The target was a thioredoxin-like fold domain-containing protein from Eubacteriales bacteria, and the binder was a helical miniprotein of 63 residues.

Target sequence: MALFGFGKKKEESCGCTCSASAQCGCSCGSSSEQALVAVLGSGCKNCHTLWENMKQAAQELGLSEPVAYITDMEQIARSGVMSLPAVLVDGRVVSSGRVLSPADAAALLKKELG

Starting binder sequence: SMWFEARSLRDYILRFARANAKSPNLYKRVVFKINRAFLEEKEPRVIYRRLLRIFRDFMEEIQ

Structure prediction before any mutation:
């Protein structure tokens, strides 16, 4: 069952082209869709803990961009993760199924952004 | 196409549910709901929205 376009296949179906470019301007006020660092979560305690730890790590590293917290099911599905909570950096899944400590989160961000 | 997107979402939800359902009956219920969505709906956009709701309900159940 080769995944042919999992998360990559953007739909032309609705004619919305805001997925990658600023061309369409259909930003609905969601700050999470283009975040440099994002946490994917279901809203559970572990997911919130990861998000707080990631925010702390980002602040300690001097990262000016906010860490997004994404609970939208479509965005979670598009990422392809099989476990939550998860961390995205620059649209790539870099951690899943783990609650990183603030130290581990900082190390991860240095590795992925450095 | 929306049909491709709906089938892709279905395949993802099935894999996610298999990895995360704590009981075989929970997984079977997800499978049943997905199959019903494809049987009952004729429009892929409606199927797609219904699949997202199935996924959300599953996530709430396994919290």
């Amino acid at each position: 069952m080769a995944l042919f376009g999992f998360g990559k296949k953007k739909e032309e179906s609705c004619g919305c082209t805001c997925s990658a470019s600023a061309q369409c301007g259909c930003s609905c006020g969601s700050s999470s869709e283009q975040a440099l660092v994002a946490v994917l979560g279901s809203g559970c305690k572990n997911c919130h803990t990861l998000w707080e730890n990631m925010k702390q790590a980002a602040q300690e590293l001097g990262l000016s961009e906010p860490v997004a917290y994404i609970t939208d099911m479509e965005q979670i599905a598009r990422s392809g993760v099989m476990s939550l909570p998860a961390v995205l950096v620059d649209g790539r899944v870099v951690s899943s199924g783990r609650v990183l400590s603030p130290a581990d989160a900082a190390a991860l961000l240095k590795k992925e952004l450095g | 196409s929306m049909w491709f997107e709906a089938r892709s979402l279905r395949d993802y939800i099935l894999r996610f549910a298999r990895a995360n359902a704590k009981s075989p009956n929970l997984y079977k219920r997800v499978v049943f709901k997905i199959n019903r969505a494809f049987l009952e709906e004729k429009e892929p956009r409606v199927i797609y929205r219904r699949l997202l709701r199935i996924f959300r309900d599953f996530m709430e159940e396994i919290q």

The site spanned the target's helical Met73, Glu74, Ile76 and Ala77, the loop from Gly80 to Pro85, and the region around Ser42 and Cys44. All structures were computed, and any gain, loss or preservation of binding was likewise predicted rather than measured. Each variant was built on the parent sequence, the best design up to that point, and compared with it.

## Variant 1

The binder received F4I, Y12A and R56N. In its first helix, Phe4 had no lasting target contact, while Tyr12 lay against target Ala77, Gly80 and Met82 and hydrogen-bonded to the Val81 backbone. Arg56, in the third helix, touched target Met73.

Following these mutations, predicted binding was far worse than the parent's. No reliable complex emerged. Alanine can supply neither tyrosine's broad ring nor its hydroxyl, a plausible cause, although the other mutations may have contributed.

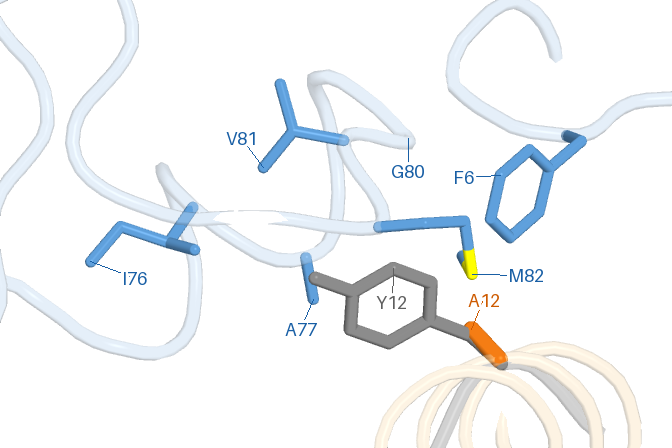
Y12A overlaid on the parent's pose near target Ala77, Val81 and Met82, with the old side chain gray, the new one orange and target residues blue. Only one of the repeated predictions is pictured each time, with dashes for its possible hydrogen bonds; the text goes by what most predictions agree on, which may be fewer bonds.

## Variant 2

F4Y altered a binder residue without steady target contact, and M59L replaced a third-helix methionine resting on target Ser42, Met73 and Leu84.

In summary, the pair was predicted to be neutral, and the parent was kept. Tyr4 stayed uninvolved, and Leu59 met the same partners as methionine, suggesting that either hydrophobic side chain fitted. Binder Phe55 lost touch with target Ala77, and binder Gln63 lost its hydrogen bond to the target's Ser42 backbone.

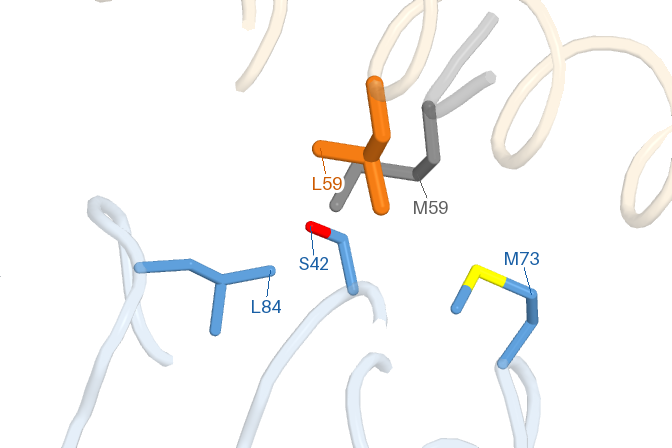
M59L beside target Ser42, Met73 and Leu84.

## Variant 3

Y12T replaced the binder's ring over target Ala77, Gly80 and Met82. N20D changed a first-helix asparagine that hydrogen-bonded to the target's Met82 backbone.

After these mutations, the modelled binder held on far more loosely than the parent. Its placement was uncertain. Threonine's hydroxyl probably could not reach as far as tyrosine's, and aspartate lacks asparagine's ability to donate a hydrogen bond.

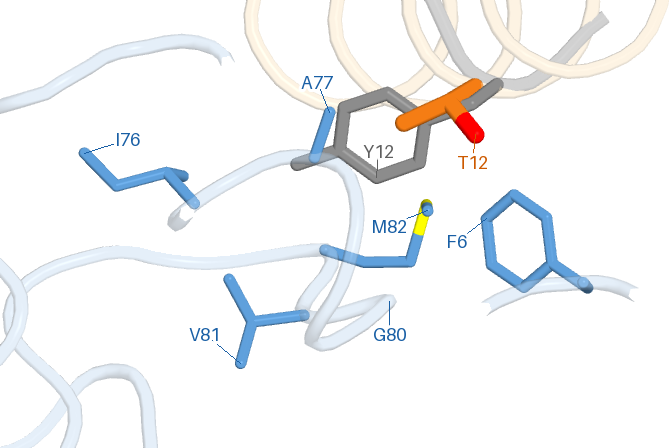
Y12T overlaid on the parent's pose near target Ala77, Val81 and Met82.

## Variant 4

This variant combined S8P, Y12S and Q63M. Binder Ser8 had no stable target contact, Tyr12 bonded to the target's Val81 backbone, and the terminal Gln63 bonded to its Ser42 backbone.

The target was expected to be bound far less well than by the parent, and no dependable arrangement was found. Besides the missing ring, proline may have distorted the first helix.

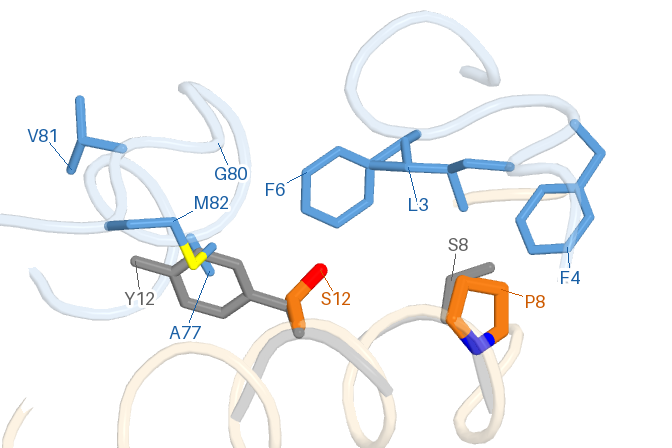
Y12S and S8P overlaid on the parent's pose near target Phe6, Val81 and Met82.

## Variant 5

The mutations were S8A, A19L and N25Q. Binder Ala19, in the first helix, only grazed target Met82, while Ser8 and the second helix's Asn25 made no regular contact.

The predicted result was a large improvement, and this became the parent sequence. Leu19 now pressed against target Met82, plausibly burying more of that greasy side chain. Ala8 and Gln25 remained off the interface, but alanine favors helices, so the gain may have been shared.

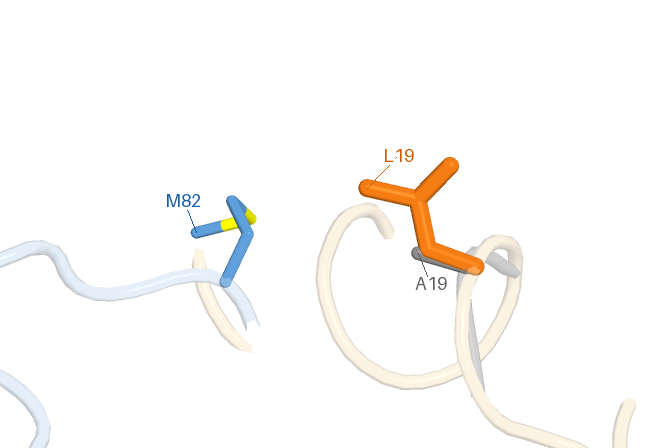
A19L beside target Met82, with the earlier binder overlaid on the variant's pose.

## Variant 6

R15M changed a first-helix arginine lying along target Met82. Y48W changed a third-helix tyrosine that both touched and hydrogen-bonded to target Glu74.

With both in place, the binder's computed grip was looser than the parent's. Met15 still met target Met82, and binder Phe16 gained contact with target Ser83. Trp48 leaned on target Glu74 without the hydrogen bond, suggesting that a larger ring was no substitute for a hydroxyl facing the carboxylate.

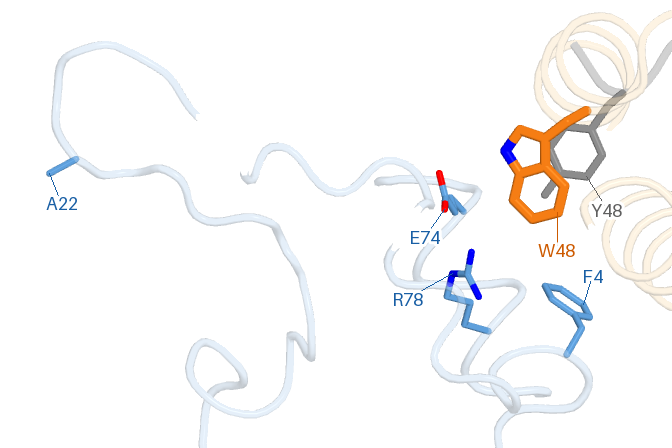
Y48W near target Glu74 and Arg78.

## Variant 7

M2A shortened a binder residue with no persistent target contact. Y12F removed just the hydroxyl from the tyrosine bonded to the target's Val81 backbone.

Following this pair, the target was predicted to be bound far worse than by the parent. Phe12 still covered target Ala77, Gly80 and Met82, but the hydrogen bond vanished, and binder Arg15 left target Met82. Although M2A came along, this pointed to the hydroxyl mattering even with the ring intact.

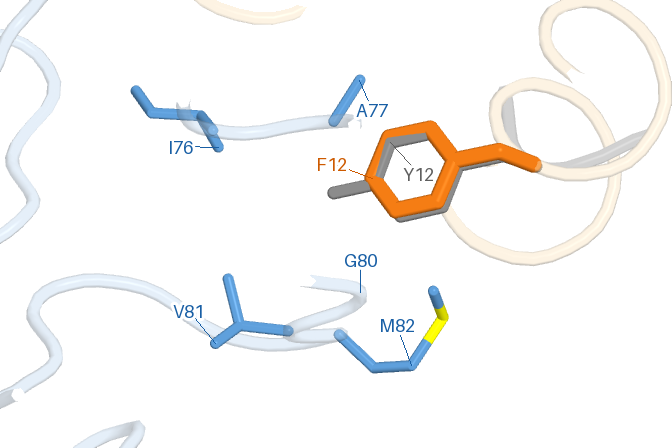
Y12F among target Ala77, Gly80, Val81 and Met82.

## Variant 8

L9I, Y12E and R15T all fell in the binder's first helix. Leu9 had brushed target Ala77, while Tyr12 and Arg15 both lay against target Met82.

Overall, the prediction was a large setback, with no trustworthy complex. Glutamate would bring charge to a mostly nonpolar patch, and isoleucine and threonine, which branch near the backbone, may have weakened the helix.

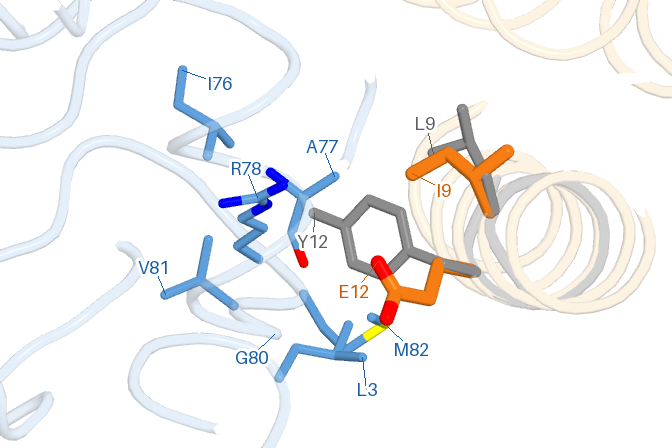
Y12E and L9I overlaid on the parent's pose near target Ala77, Val81 and Met82.

## Variant 9

The binder received E5A, N20Q and L26Q. Glu5 and Leu26 had no consistent target partners, whereas Asn20 bonded to the target's Met82 backbone.

Afterwards, the binder was expected to hold on about as tightly as the parent, which was retained. The longer Gln20 preserved the bond and reached target Ser83, as did binder Phe16, while Ala5 touched target Phe6. These additions brought no evident net benefit.

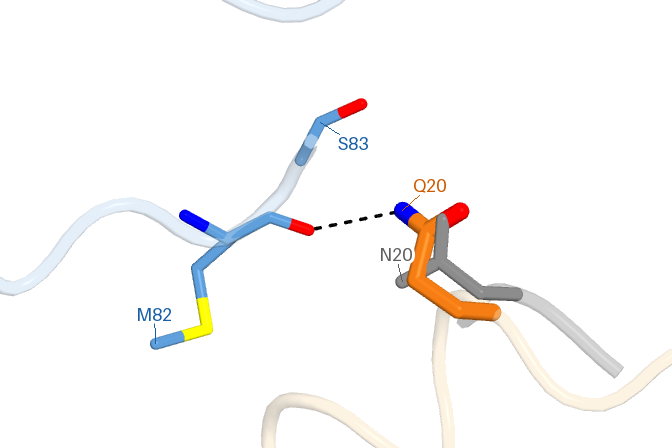
N20Q beside target Met82 and Ser83.

## Variant 10

Y12R and F16V replaced first-helix rings that both touched target Met82, with Phe16 also meeting target Val81. R56L replaced the binder arginine against target Met73.

Following these mutations, computed binding fell far below the parent's, and the binder could not be placed with confidence. Flexible, charged arginine and small valine probably made poor stand-ins for the rings covering this loop.

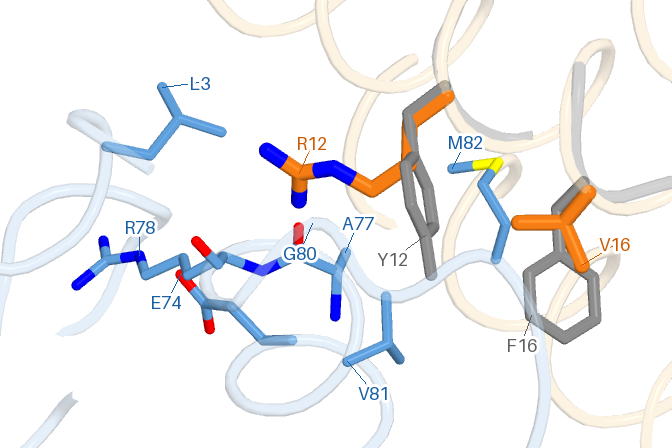
Y12R and F16V overlaid on the parent's pose near target Ala77, Val81 and Met82.

## Variant 11

L9V shortened the binder leucine that skimmed target Ala77, and F16H changed the ring against target Val81 and Met82.

Together they amounted to a large predicted setback. Val9 made no lasting contact, His16 kept only target Met82, and binder Leu52 lost target Met73. A smaller, more polar ring probably suited the hydrophobic loop less well, though L9V could also have been responsible.

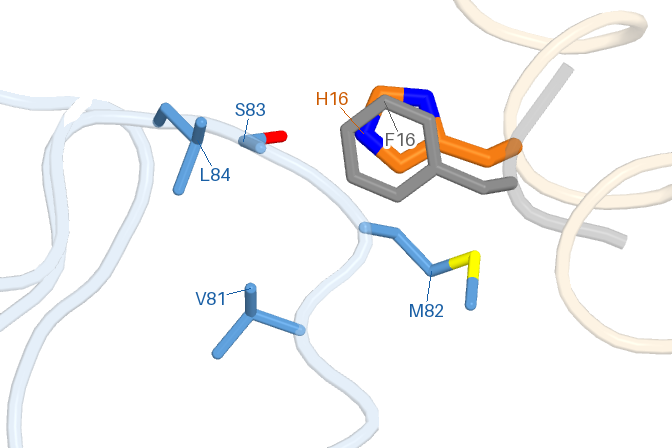
F16H beside target Val81, Met82, Ser83 and Leu84.

## Variant 12

V46K changed a third-helix residue with no steady target contact. Q63M changed the binder's last residue, which in this parent rested on target Cys44.

After these mutations, the modelled binder held on more tightly, and it became the parent sequence. Met63 touched both target Ser42 and Cys44, where a flexible nonpolar chain plausibly settled better than an amide. Lys46 made no contact but may have helped indirectly. Q63M had also appeared in variant 4, where its companions could have masked any benefit.

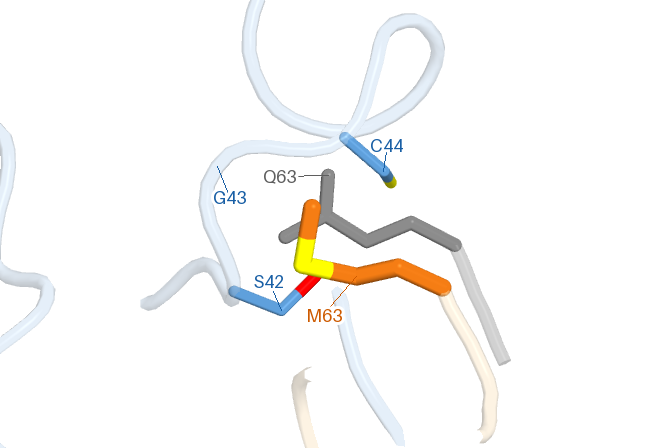
Q63M beside target Ser42, Gly43 and Cys44.

## Variant 13

The mutations were E5K, F16H and F55V. Binder Glu5 had touched target Phe4, binder Phe16 target Met82, and the third helix's Phe55 target Met73 and Ile76.

The target was predicted to be bound far less well than by the parent. No convincing complex formed, perhaps because both contacting helices lost hydrophobic bulk at once.

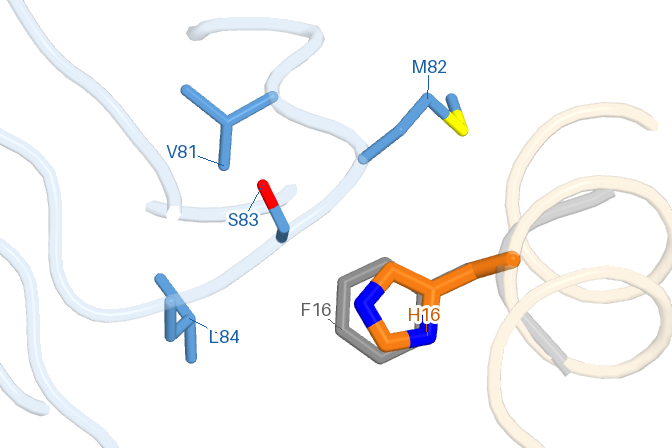
F16H overlaid on the parent's pose near target Val81, Met82 and Leu84.

## Variant 14

E5D shortened the binder glutamate beside target Phe4. R15H and L19R replaced binder residues lying against target Met82.

The computed outcome was a setback. Asp5 only skimmed target Gly5, Phe6 and Gly7, while His15 and Arg19 both kept target Met82. Polar replacements may have covered that methionine less favorably, but the contacts did not single out a cause.

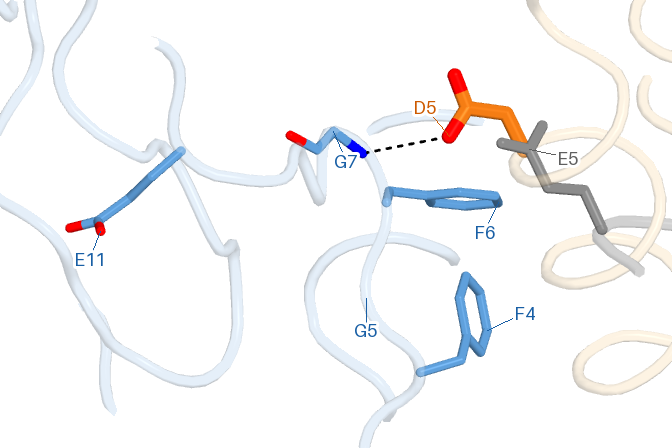
E5D near target Phe4, Gly5, Phe6 and Gly7.

## Variant 15

N20Q, L39K and M59L came together. Binder Asn20 bonded to the target's Met82 backbone, Met59 touched target Met73 and Leu84, and Leu39, in the second helix, had no regular target partner.

With these mutations, the binder was expected to hold on more tightly, and it became the parent sequence. Gln20 kept the bond and added target Ser83, Leu59 added target Ser42, and binder Phe16 gained target Val81 and Ser83. N20Q and M59L had each appeared in neutral variants, so the gain may have depended on their pairing, the newer parent, or the non-contacting Lys39.

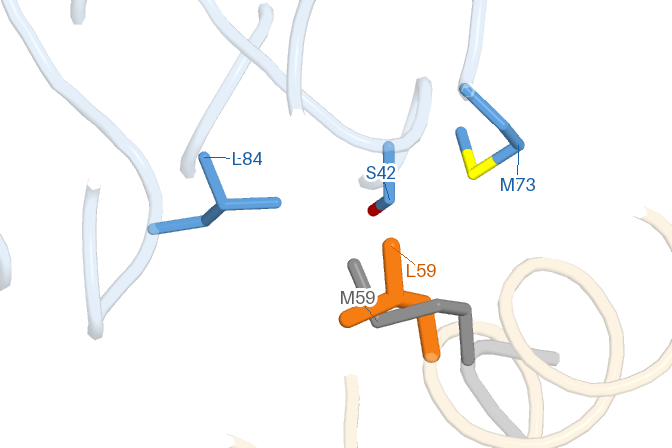
M59L among target Ser42, Met73 and Leu84.

## Variant 16

This variant carried F16I, Q20N and L52M. Binder Phe16 spanned target Val81 to Ser83, Gln20 bonded to target Met82 and touched Ser83, and the third helix's Leu52 lay on target Met73 and Glu74.

Following these mutations, predicted binding was far worse than the parent's, and the binder's position was unresolved. Earlier parents had accommodated Asn20, so the lost ring or the change at position 52 seemed likelier causes.

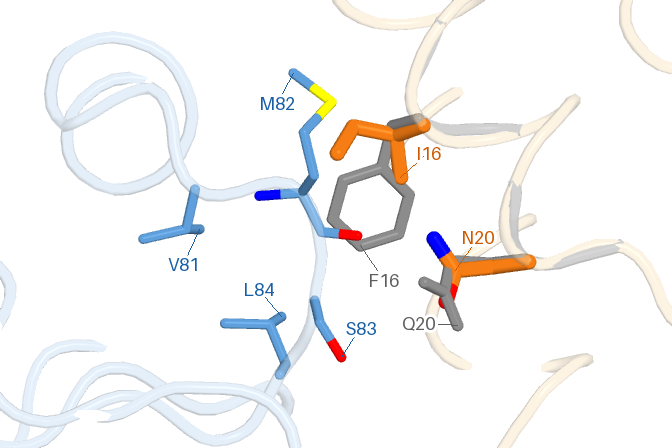
F16I and Q20N overlaid on the parent's pose near target Val81, Met82 and Ser83.

## Variant 17

The binder received E5Q, F16L and M63L. Glu5 had no steady contact in this parent, Phe16 covered target Val81 to Ser83, and Met63 touched target Ser42, Cys44 and Leu84.

In sum, this was a large predicted setback. Leu16 retained only target Met82, and binder Gln20 lost target Ser83. Binder Leu63 and Leu59 both lacked contact with target Ser42, although Phe55 regained target Ala77. Leucine seemingly matched neither phenylalanine's breadth nor methionine's reach.

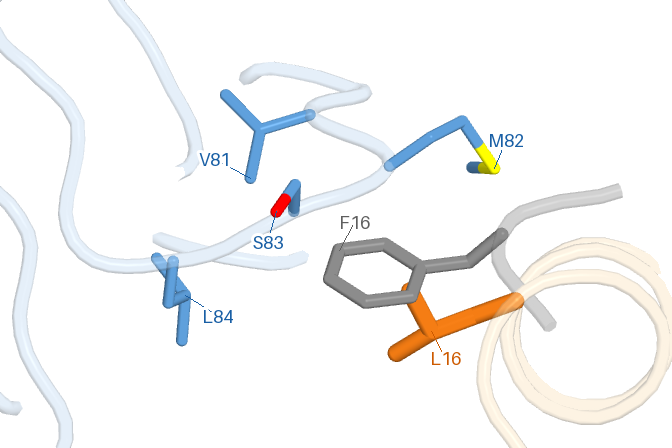
F16L beside target Val81, Met82, Ser83 and Leu84.

## Variant 18

The mutations were F4Y, L19I and L52F. Binder Phe4 had no lasting target contact, Leu19 rested on target Met82, and Leu52 on target Met73 and Glu74.

After them, the modelled binder held on far more loosely than the parent. Each position kept the same partners, so the contacts left the drop unexplained. F4Y had appeared in a neutral variant, making isoleucine's branching or crowding by Phe52 more plausible suspects.

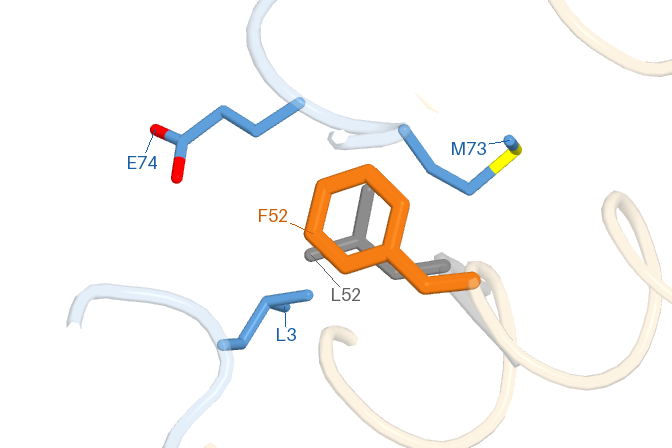
L52F near target Leu3, Met73 and Glu74.

## The resulting design

Variant 15 was the best overall, carrying S8A, A19L, N20Q, N25Q, L39K, V46K, M59L and Q63M. It was predicted to bind far better than the starting design, with a confidently modelled interface.

Final binder sequence: SMWFEARALRDYILRFARLQAKSPQLYKRVVFKINRAFKEEKEPRKIYRRLLRIFRDFLEEIM

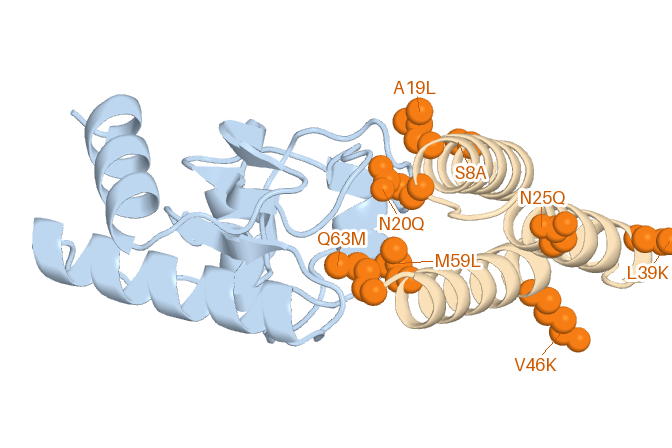
The final complex, with the target pale blue, the binder pale orange and side chains that differ from the start as orange spheres.

## What the target wants

The predictions favored surrounding target Met82 and its loop with the binder's first helix. Position 12 called for tyrosine, with a ring for packing and a hydroxyl for the target's Val81 backbone, and position 16 for phenylalanine. Arg15 and Leu19 completed the cover, while an amide at position 20, glutamine in the best design, bonded to the target's Met82 backbone.

On the binder's third helix, the models favored Tyr48 bonding to target Glu74, with Leu52, Phe55, Arg56 and Leu59 gathered around target Met73. A flexible, nonpolar Met63 extended the interface to target Ser42 and Cys44.

Above all, the predictions argued against replacing binder Tyr12 or Phe16, since every variant that did so fared far worse. They also discouraged, more tentatively, losing the Tyr48 hydroxyl, replacing Leu19 with arginine or isoleucine, or enlarging Leu52. Because mutations always came in groups, these preferences remained inferences.